# Mutating a minibinder against ribonuclease P protein

The target is the protein component of ribonuclease P from Clostridia.

Target sequence: MNKTVTLKENRQFKKIYSHGTSFVNNLLVLYIQPNNLSINRLGITVNKKIGKAVVRNRVRRLIRESYRLKEMYIDVGYDIIFVSRMRAKDANYHDISSAMHQLLKKAGLIKL

Starting binder sequence: MKKKELLDEAYKIMSKFLKKFFRELEKAAKELGLDDEEDDEEFFEIYLDIREKPYTKIEKLLQ

Computed backbone of the complex, before any changes:
């Protein structure tokens, strides 16, 4: 990812959850907040209840890979969090990619 | 079709409600001294759980 860095600190996530705008579908929740930077910052949260580490890591990977392939079409200057919903445990790559696109479009962040 | 539009509206309404709920709960946690890193993780897990169940029930009703 060339225009995006990873959110690492819990306090960054907390601020975005409290002050950001959210969009929801059956697989994902998207939170966004302007950051006044020349880059995006991406966070991925997978609920521990979705499954064991193998399942959570798979879902996290699908979300990260979906974002990476869309990054060139996404507006810059946002803090962005994707949160997996419970149904994401059974989703394949195309399901996650489609759900992510839908949310980014609802948020006005993608030009496709 | 009409059910899908209602579901989208319900998502919007619930998202606004959860945002306010989360902010108020965070304030209350701070006032009680429950704002370290471990407490923040538990607080977020509660938020995720609260969000999931209402959405799931609404989705079942509107299928």
């Amino acid at each position: 990812m060339n225009k995006t860095v990873t959110l690492k600190e819990n306090r960054q996530f907390k601020k975005i959850y409290s002050h950001g705008t959210s969009f929801v579908n059956n697989l994902l929740v998207l939170y966004i907040q302007p950051n006044n930077l020349s880059i995006n910052r991406l966070g991925i949260t997978v609920n521990k209840k979705i499954g064991k580490a193998v399942v959570r890591n798979r879902v996290r990977r699908l979300i990260r890979e979906s974002y990476r392939l869309k990054e060139m079409y996404i507006d810059v200057g946002y803090d962005i969090i994707f949160v997996s919903r419970m149904r994401a445990k059974d989703a394949n790559y195309h399901d996650i990619s489609s759900a992510m696109h839908q949310l980014l479009k609802k948020a006005g962040l993608i030009k496709l | 079709m009409k059910k899908k539009e209602l579901l989208d509206e319900a998502y919007k309404i619930m998202s606004k409600f959860l945002k306010k709920f989360f902010r108020e709960l965070e304030k209350a946690a701070k006032e009680l001294g429950l704002d370290d890193e471990e407490d923040d993780e538990e607080f977020f897990e509660i938020y995720l759980d609260i969000r999931e169940k209402p959405y799931t029930k609404i989705e079942k009703l509107l299928q």

All structures and binding outcomes here are computed predictions, not measurements.

## Step 1: F44->I

F44->I would impair recognition of the target. True?

Prediction: Not true; recognition is expected to improve. In the binder's second helix, F44 rests against target Y17, while isoleucine also reaches target N10. Binder F43 and Y47 gain contact with target K14 and Y17, respectively, so the smaller side chain may let the helix settle closer. This variant becomes the parent, the design that further mutations build on.

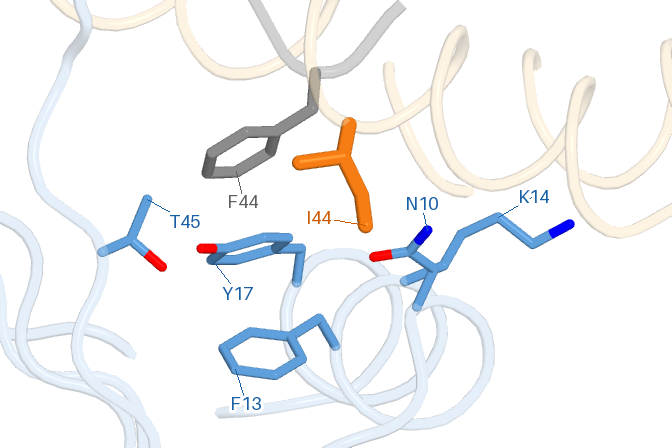
F44->I, with the old side chain gray, the new one orange, and target residues including N10 and Y17 blue. Each close-up shows one of several predicted models, with close polar atoms joined by dashes; the text follows the consensus of the predictions, so the two can differ.

## Step 2: E52->Y and E59->N

How does the variant with E52->Y and E59->N compare with the parent in affinity?

Prediction: Its modelled affinity falls far short. Binder E52 and E59 both form salt bridges with target R85, and E52 also lies against M86. The variant has no reliable bound position. Removing both negative charges is a plausible cause, though their effects cannot be separated here. The parent stays.

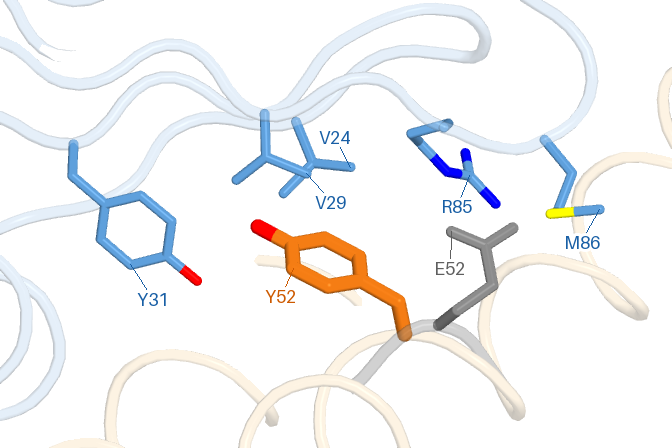
E52->Y, overlaid on the parent's pose, near target R85 and M86.

## Step 3: L48->V, Y55->F and E59->W

Would L48->V, Y55->F and E59->W leave binding unaffected?

Prediction: No, computed binding drops sharply. In the parent, L48 meets target T45, Y55 meets target V24, and E59 pairs with target R85. The variant cannot be placed with confidence. The shorter side chain, the missing hydroxyl or the bulky ring replacing an acid could each contribute, and none is kept.

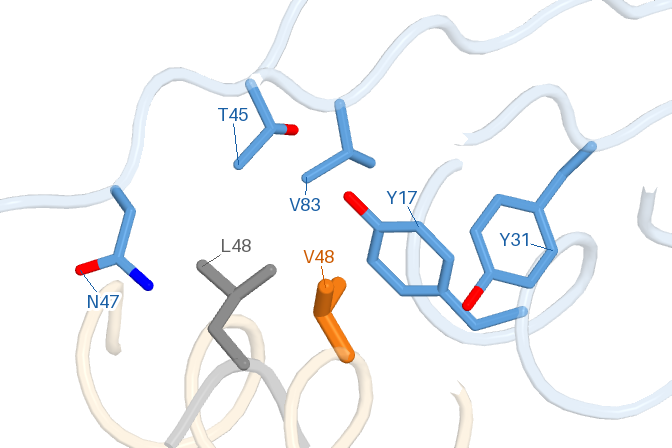
L48->V near target T45, N47 and V83.

## Step 4: K19->T, E37->L and Y47->F

Do K19->T, E37->L and Y47->F hurt or help binding?

Prediction: They are expected to hurt. K19, in the binder's first helix, hydrogen-bonds to the backbone of target H19. Binder E37 grazes target N10, and binder Y47 leans on target Y17. Threonine may be too short to replace lysine, but the variant's pose is too uncertain to tell. The parent is retained.

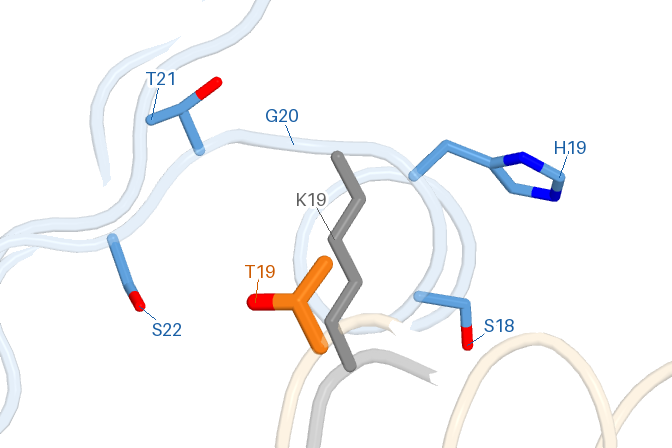
K19->T near target S18, H19 and G20.

## Step 5: L48->R

How does L48->R change affinity?

Prediction: It probably lowers it greatly. Binder L48 sits against target T45, and with arginine no dependable pose emerges. A long, charged side chain likely suits this partly nonpolar patch poorly, especially on a target rich in positive charge. Leucine stays.

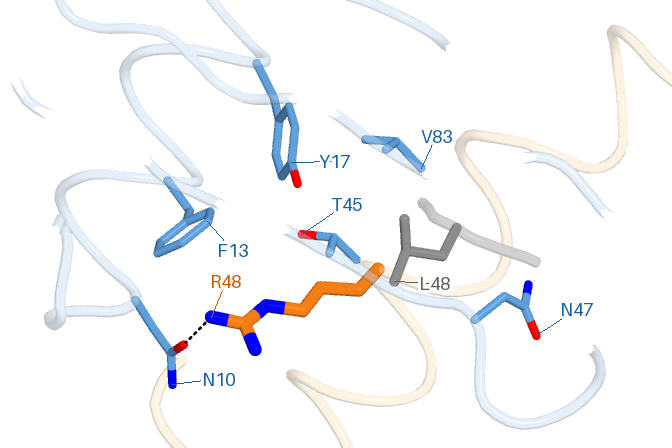
L48->R near target Y17, T45 and V83.

## Step 6: E59->A

E59->A would weaken recognition of the target. True?

Prediction: True; modelled recognition is severely impaired. Alanine cannot form the salt bridge that binder E59 makes with target R85, and the variant finds no convincing placement. This lone mutation suggests that losing the acid could suffice to explain steps 2 and 3. It is discarded.

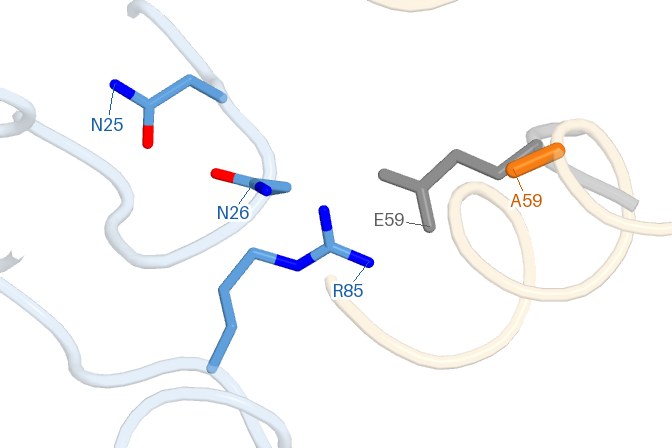
E59->A, overlaid on the parent's pose, near target N25, N26 and R85.

## Step 7: Y11->A, F22->L and E52->K

How does affinity with Y11->A, F22->L and E52->K measure up to the parent's?

Prediction: It is computed to be far lower. In the parent, Y11 covers target V24, F22 skims target S18, and E52 pairs with target R85. The mutations remove aromatic rings from the first helix and reverse a charge facing arginine. Either could matter, and the bound pose is unresolved. The parent stands.

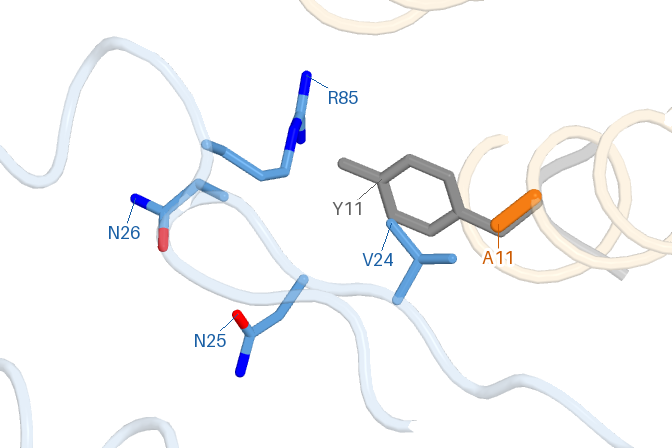
Y11->A, overlaid on the parent's pose, near target V24 and N25.

## Step 8: E41->K

Is it true that E41->K would leave binding unaffected?

Prediction: No, binding is expected to rise. Both side chains only brush target N10, so direct contacts do not explain the gain. Nearby, binder D40 now meets target R11 and binder I44 meets target K14, suggesting a small adjustment of the second helix. The mutation is carried forward.

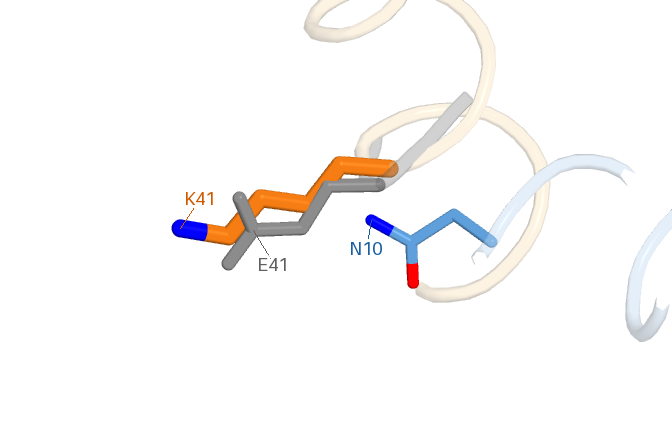
E41->K beside target N10.

## Step 9: E52->K

Does E52->K hurt or help binding?

Prediction: It hurts modelled binding badly. Binder E52 forms a salt bridge with target R85 and rests on M86, whereas the lysine variant has no trustworthy pose. Attraction to R85 presumably turns into repulsion, which could also account for step 7. Glutamate stays.

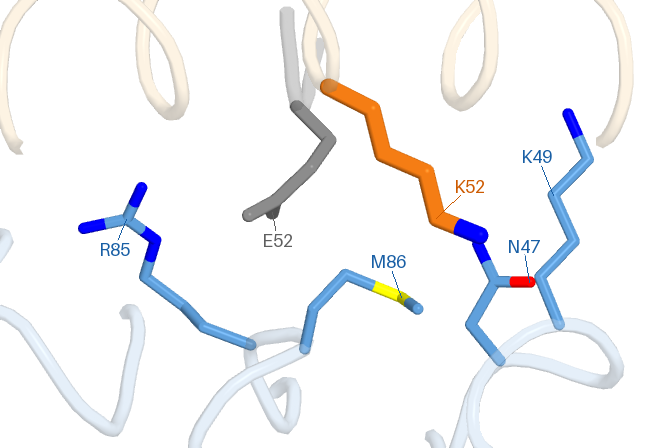
E52->K, overlaid on the parent's pose, near target R85 and M86.

## Step 10: I44->V

What does I44->V do to affinity?

Prediction: It probably leaves it about unchanged. Valine keeps isoleucine's contacts with target F13, K14 and Y17 but loses N10, while binder L48 gains target V83. A smaller branched, nonpolar side chain seems adequate against this aromatic patch. The parent keeps I44.

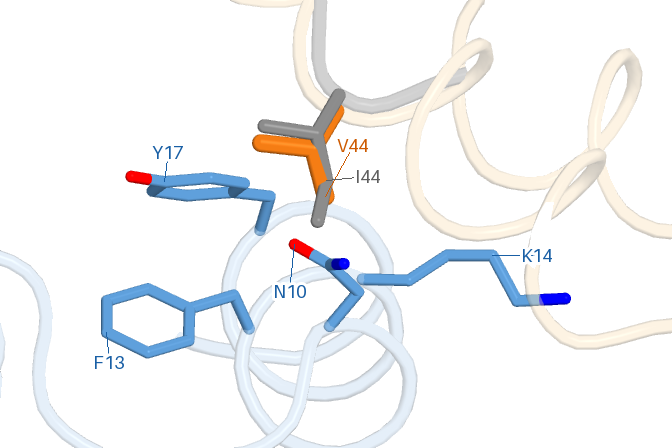
I44->V near target N10, F13, K14 and Y17.

## Step 11: F43->L and E59->D

F43->L with E59->D would impair recognition. True?

Prediction: Not true; computed recognition improves. Binder L43 lies against target K14 as phenylalanine does, and D59 preserves the salt bridge with target R85, suggesting that charge matters more than length there.

Binder Y11 gains a hydrogen bond to target R85, and binder K19 and F22 settle against target S18 and K14, respectively. Binder R23, Y47 and L48 lose some packing. Neither mutation can be credited alone, and both enter the parent.

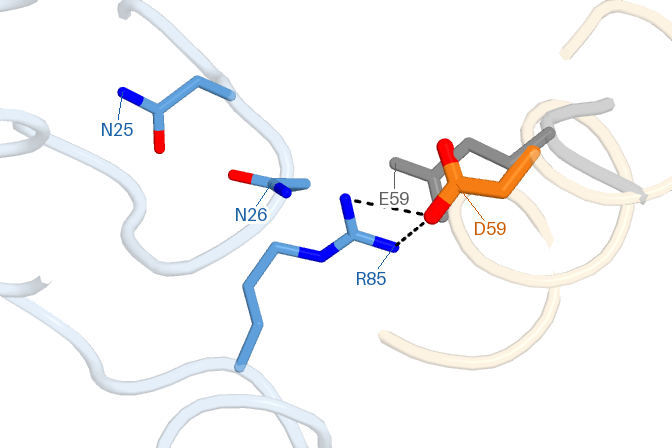
E59->D near target N25, N26 and R85.

## Step 12: R23->N, E37->D and Y55->F

How does the variant with R23->N, E37->D and Y55->F compare with the parent?

Prediction: Its expected affinity is a close match. Binder N23 loses arginine's hydrogen bond to the backbone of target S18. Binder D37 still hydrogen-bonds to target N10, though no longer to its backbone. Binder F55 retains the contact with target V24 and the backbone hydrogen bond to R85, so the tyrosine hydroxyl appears dispensable. The parent is unchanged.

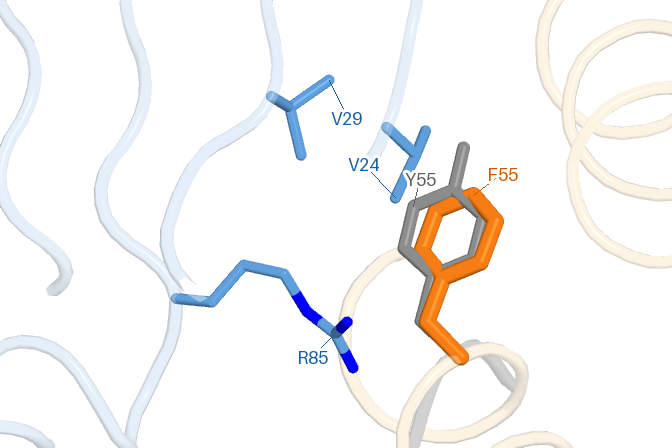
Y55->F near target V24, V29 and R85.

## Step 13: E26->A, Y47->L and D49->Y

Would binding be unaffected by E26->A, Y47->L and D49->Y?

Prediction: No, modelled binding falls steeply. Alanine removes binder E26's salt bridge to target K14 and hydrogen bond to S18. Leucine gives up binder Y47's packing against target Y17 and hydrogen bond to Y31. Tyrosine ends binder D49's salt bridge to target K49. Binder K19 also loses its hold on target S18 to G20. No single cause is isolated, and the set is dropped.

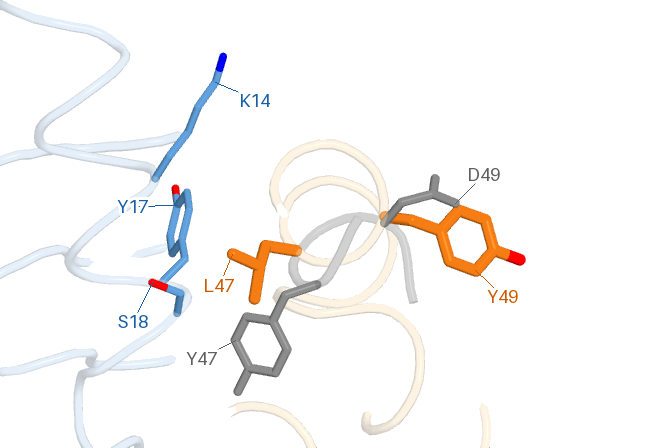
Y47->L and D49->Y, with the parent overlaid on the new pose and target K14, Y17 and S18 drawn.

## Step 14: R23->S, I44->L and Y55->Q

Do R23->S, I44->L and Y55->Q help binding or hurt it?

Prediction: They are computed to hurt greatly. Binder S23 only grazes target S18, losing arginine's hydrogen bond, while L44 keeps isoleucine's partners. Binder Q55 still touches target V24 but loses the backbone hydrogen bond to R85, and binder R51 shifts from target V83 toward V29 and Y31. Polar glutamine may be a poor substitute for a ring against valine, though the other mutations could contribute. The parent stays.

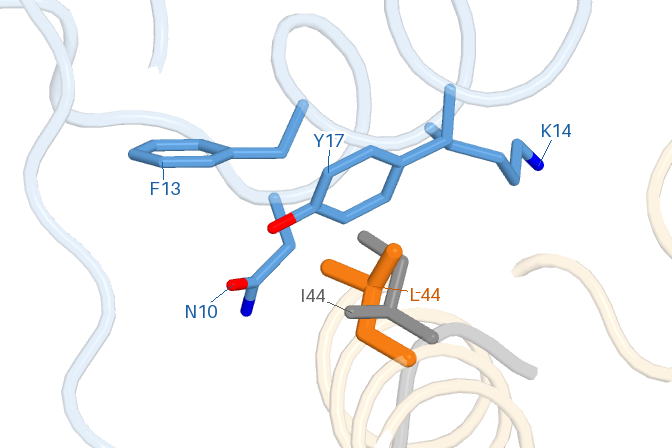
I44->L near target N10, F13, K14 and Y17.

## Step 15: E26->A, E37->D and R51->Q

How do E26->A, E37->D and R51->Q change affinity?

Prediction: They probably raise it. Binder R51 rests on target V83; glutamine instead hydrogen-bonds to target Y31, and binder L48 takes up V83. Binder D37 keeps a hydrogen bond to target N10, and binder Q63 gains one to target R87. Alanine again removes the salt bridge to target K14, so binder E26 seems nonessential. A neutral residue at 51 may suit this basic target, but the credit is shared. All three are kept.

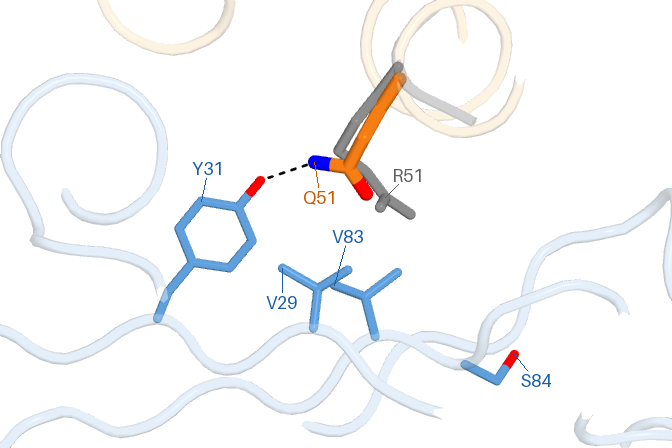
R51->Q near target V29, Y31 and V83.

## Step 16: L6->R, D39->G and D49->K

L6->R, D39->G and D49->K would impair recognition. True?

Prediction: Not true; modelled recognition improves. Binder positions 6 and 39 make no lasting target contact before or after. Binder D49 forms a salt bridge with target K49, which the new lysine merely brushes, and binder E45 loses its bridge to target K48. Meanwhile, binder R23 gains a hydrogen bond to target H19, and binder E52 one to the backbone of target M86. These contacts do not clearly explain the gain. The variant becomes the parent.

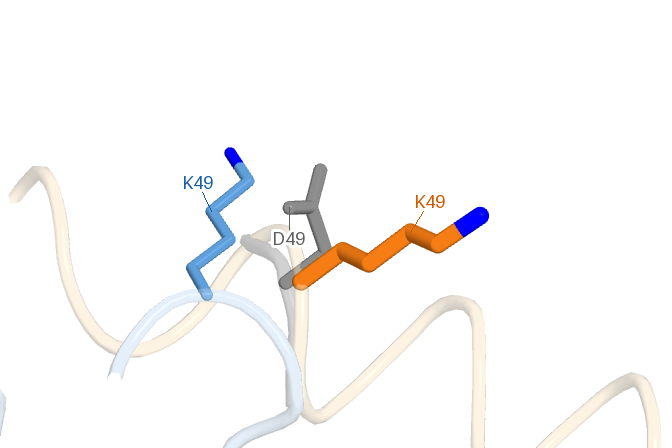
Binder D49->K beside target K49.

## Step 17: K4->Q and R23->N

How does affinity with K4->Q and R23->N compare with the parent's?

Prediction: It is expected to be about the same. Neither residue at binder position 4 engages the target steadily. Binder N23 keeps arginine's contacts with target S18 and trades a hydrogen bond to H19 for one to S18, a seemingly even exchange. The parent is retained.

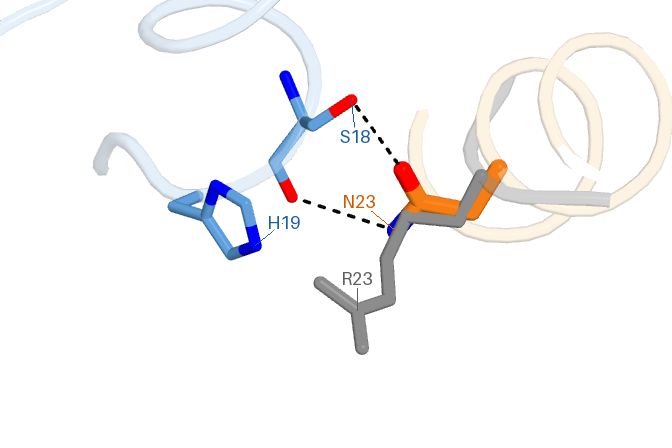
R23->N near target S18 and H19.

## What does this target want from a binder?

The best design is the parent from step 16, predicted to bind far better than the start. It carries L6->R, E26->A, E37->D, D39->G, E41->K, F43->L, F44->I, D49->K, R51->Q and E59->D.

Final sequence: MKKKERLDEAYKIMSKFLKKFFRELAKAAKELGLDDDEGDKELIEIYLKIQEKPYTKIDKLLQ

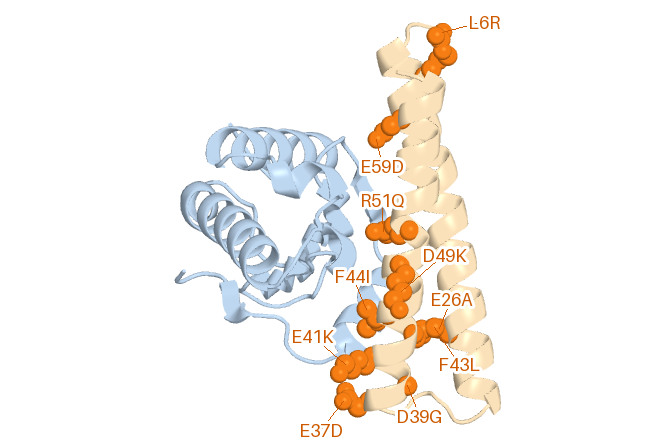
The final complex, with the target pale blue, the binder pale orange, and side chains that differ from the start as orange spheres.

The predictions most clearly favor acids facing target R85: glutamate at binder position 52, and aspartate or glutamate at 59. They also favor isoleucine or valine at 44, against target F13 and Y17, and leucine at 48, against target T45 and V83.

With less direct support, they favor aromatic rings at binder positions 11 and 55 over target V24, tyrosine at 47 and glutamine at 51 bonding to target Y31, and lysine at 19 reaching the target backbone at H19 and G20.

The mutations to avoid are those that reverse the binder's charge at 52, remove the acid at 59 or put arginine at 48. Not every salt bridge needs protecting: those from binder positions 26 and 49 disappear in designs predicted to improve, while those to target R85 persist in every one.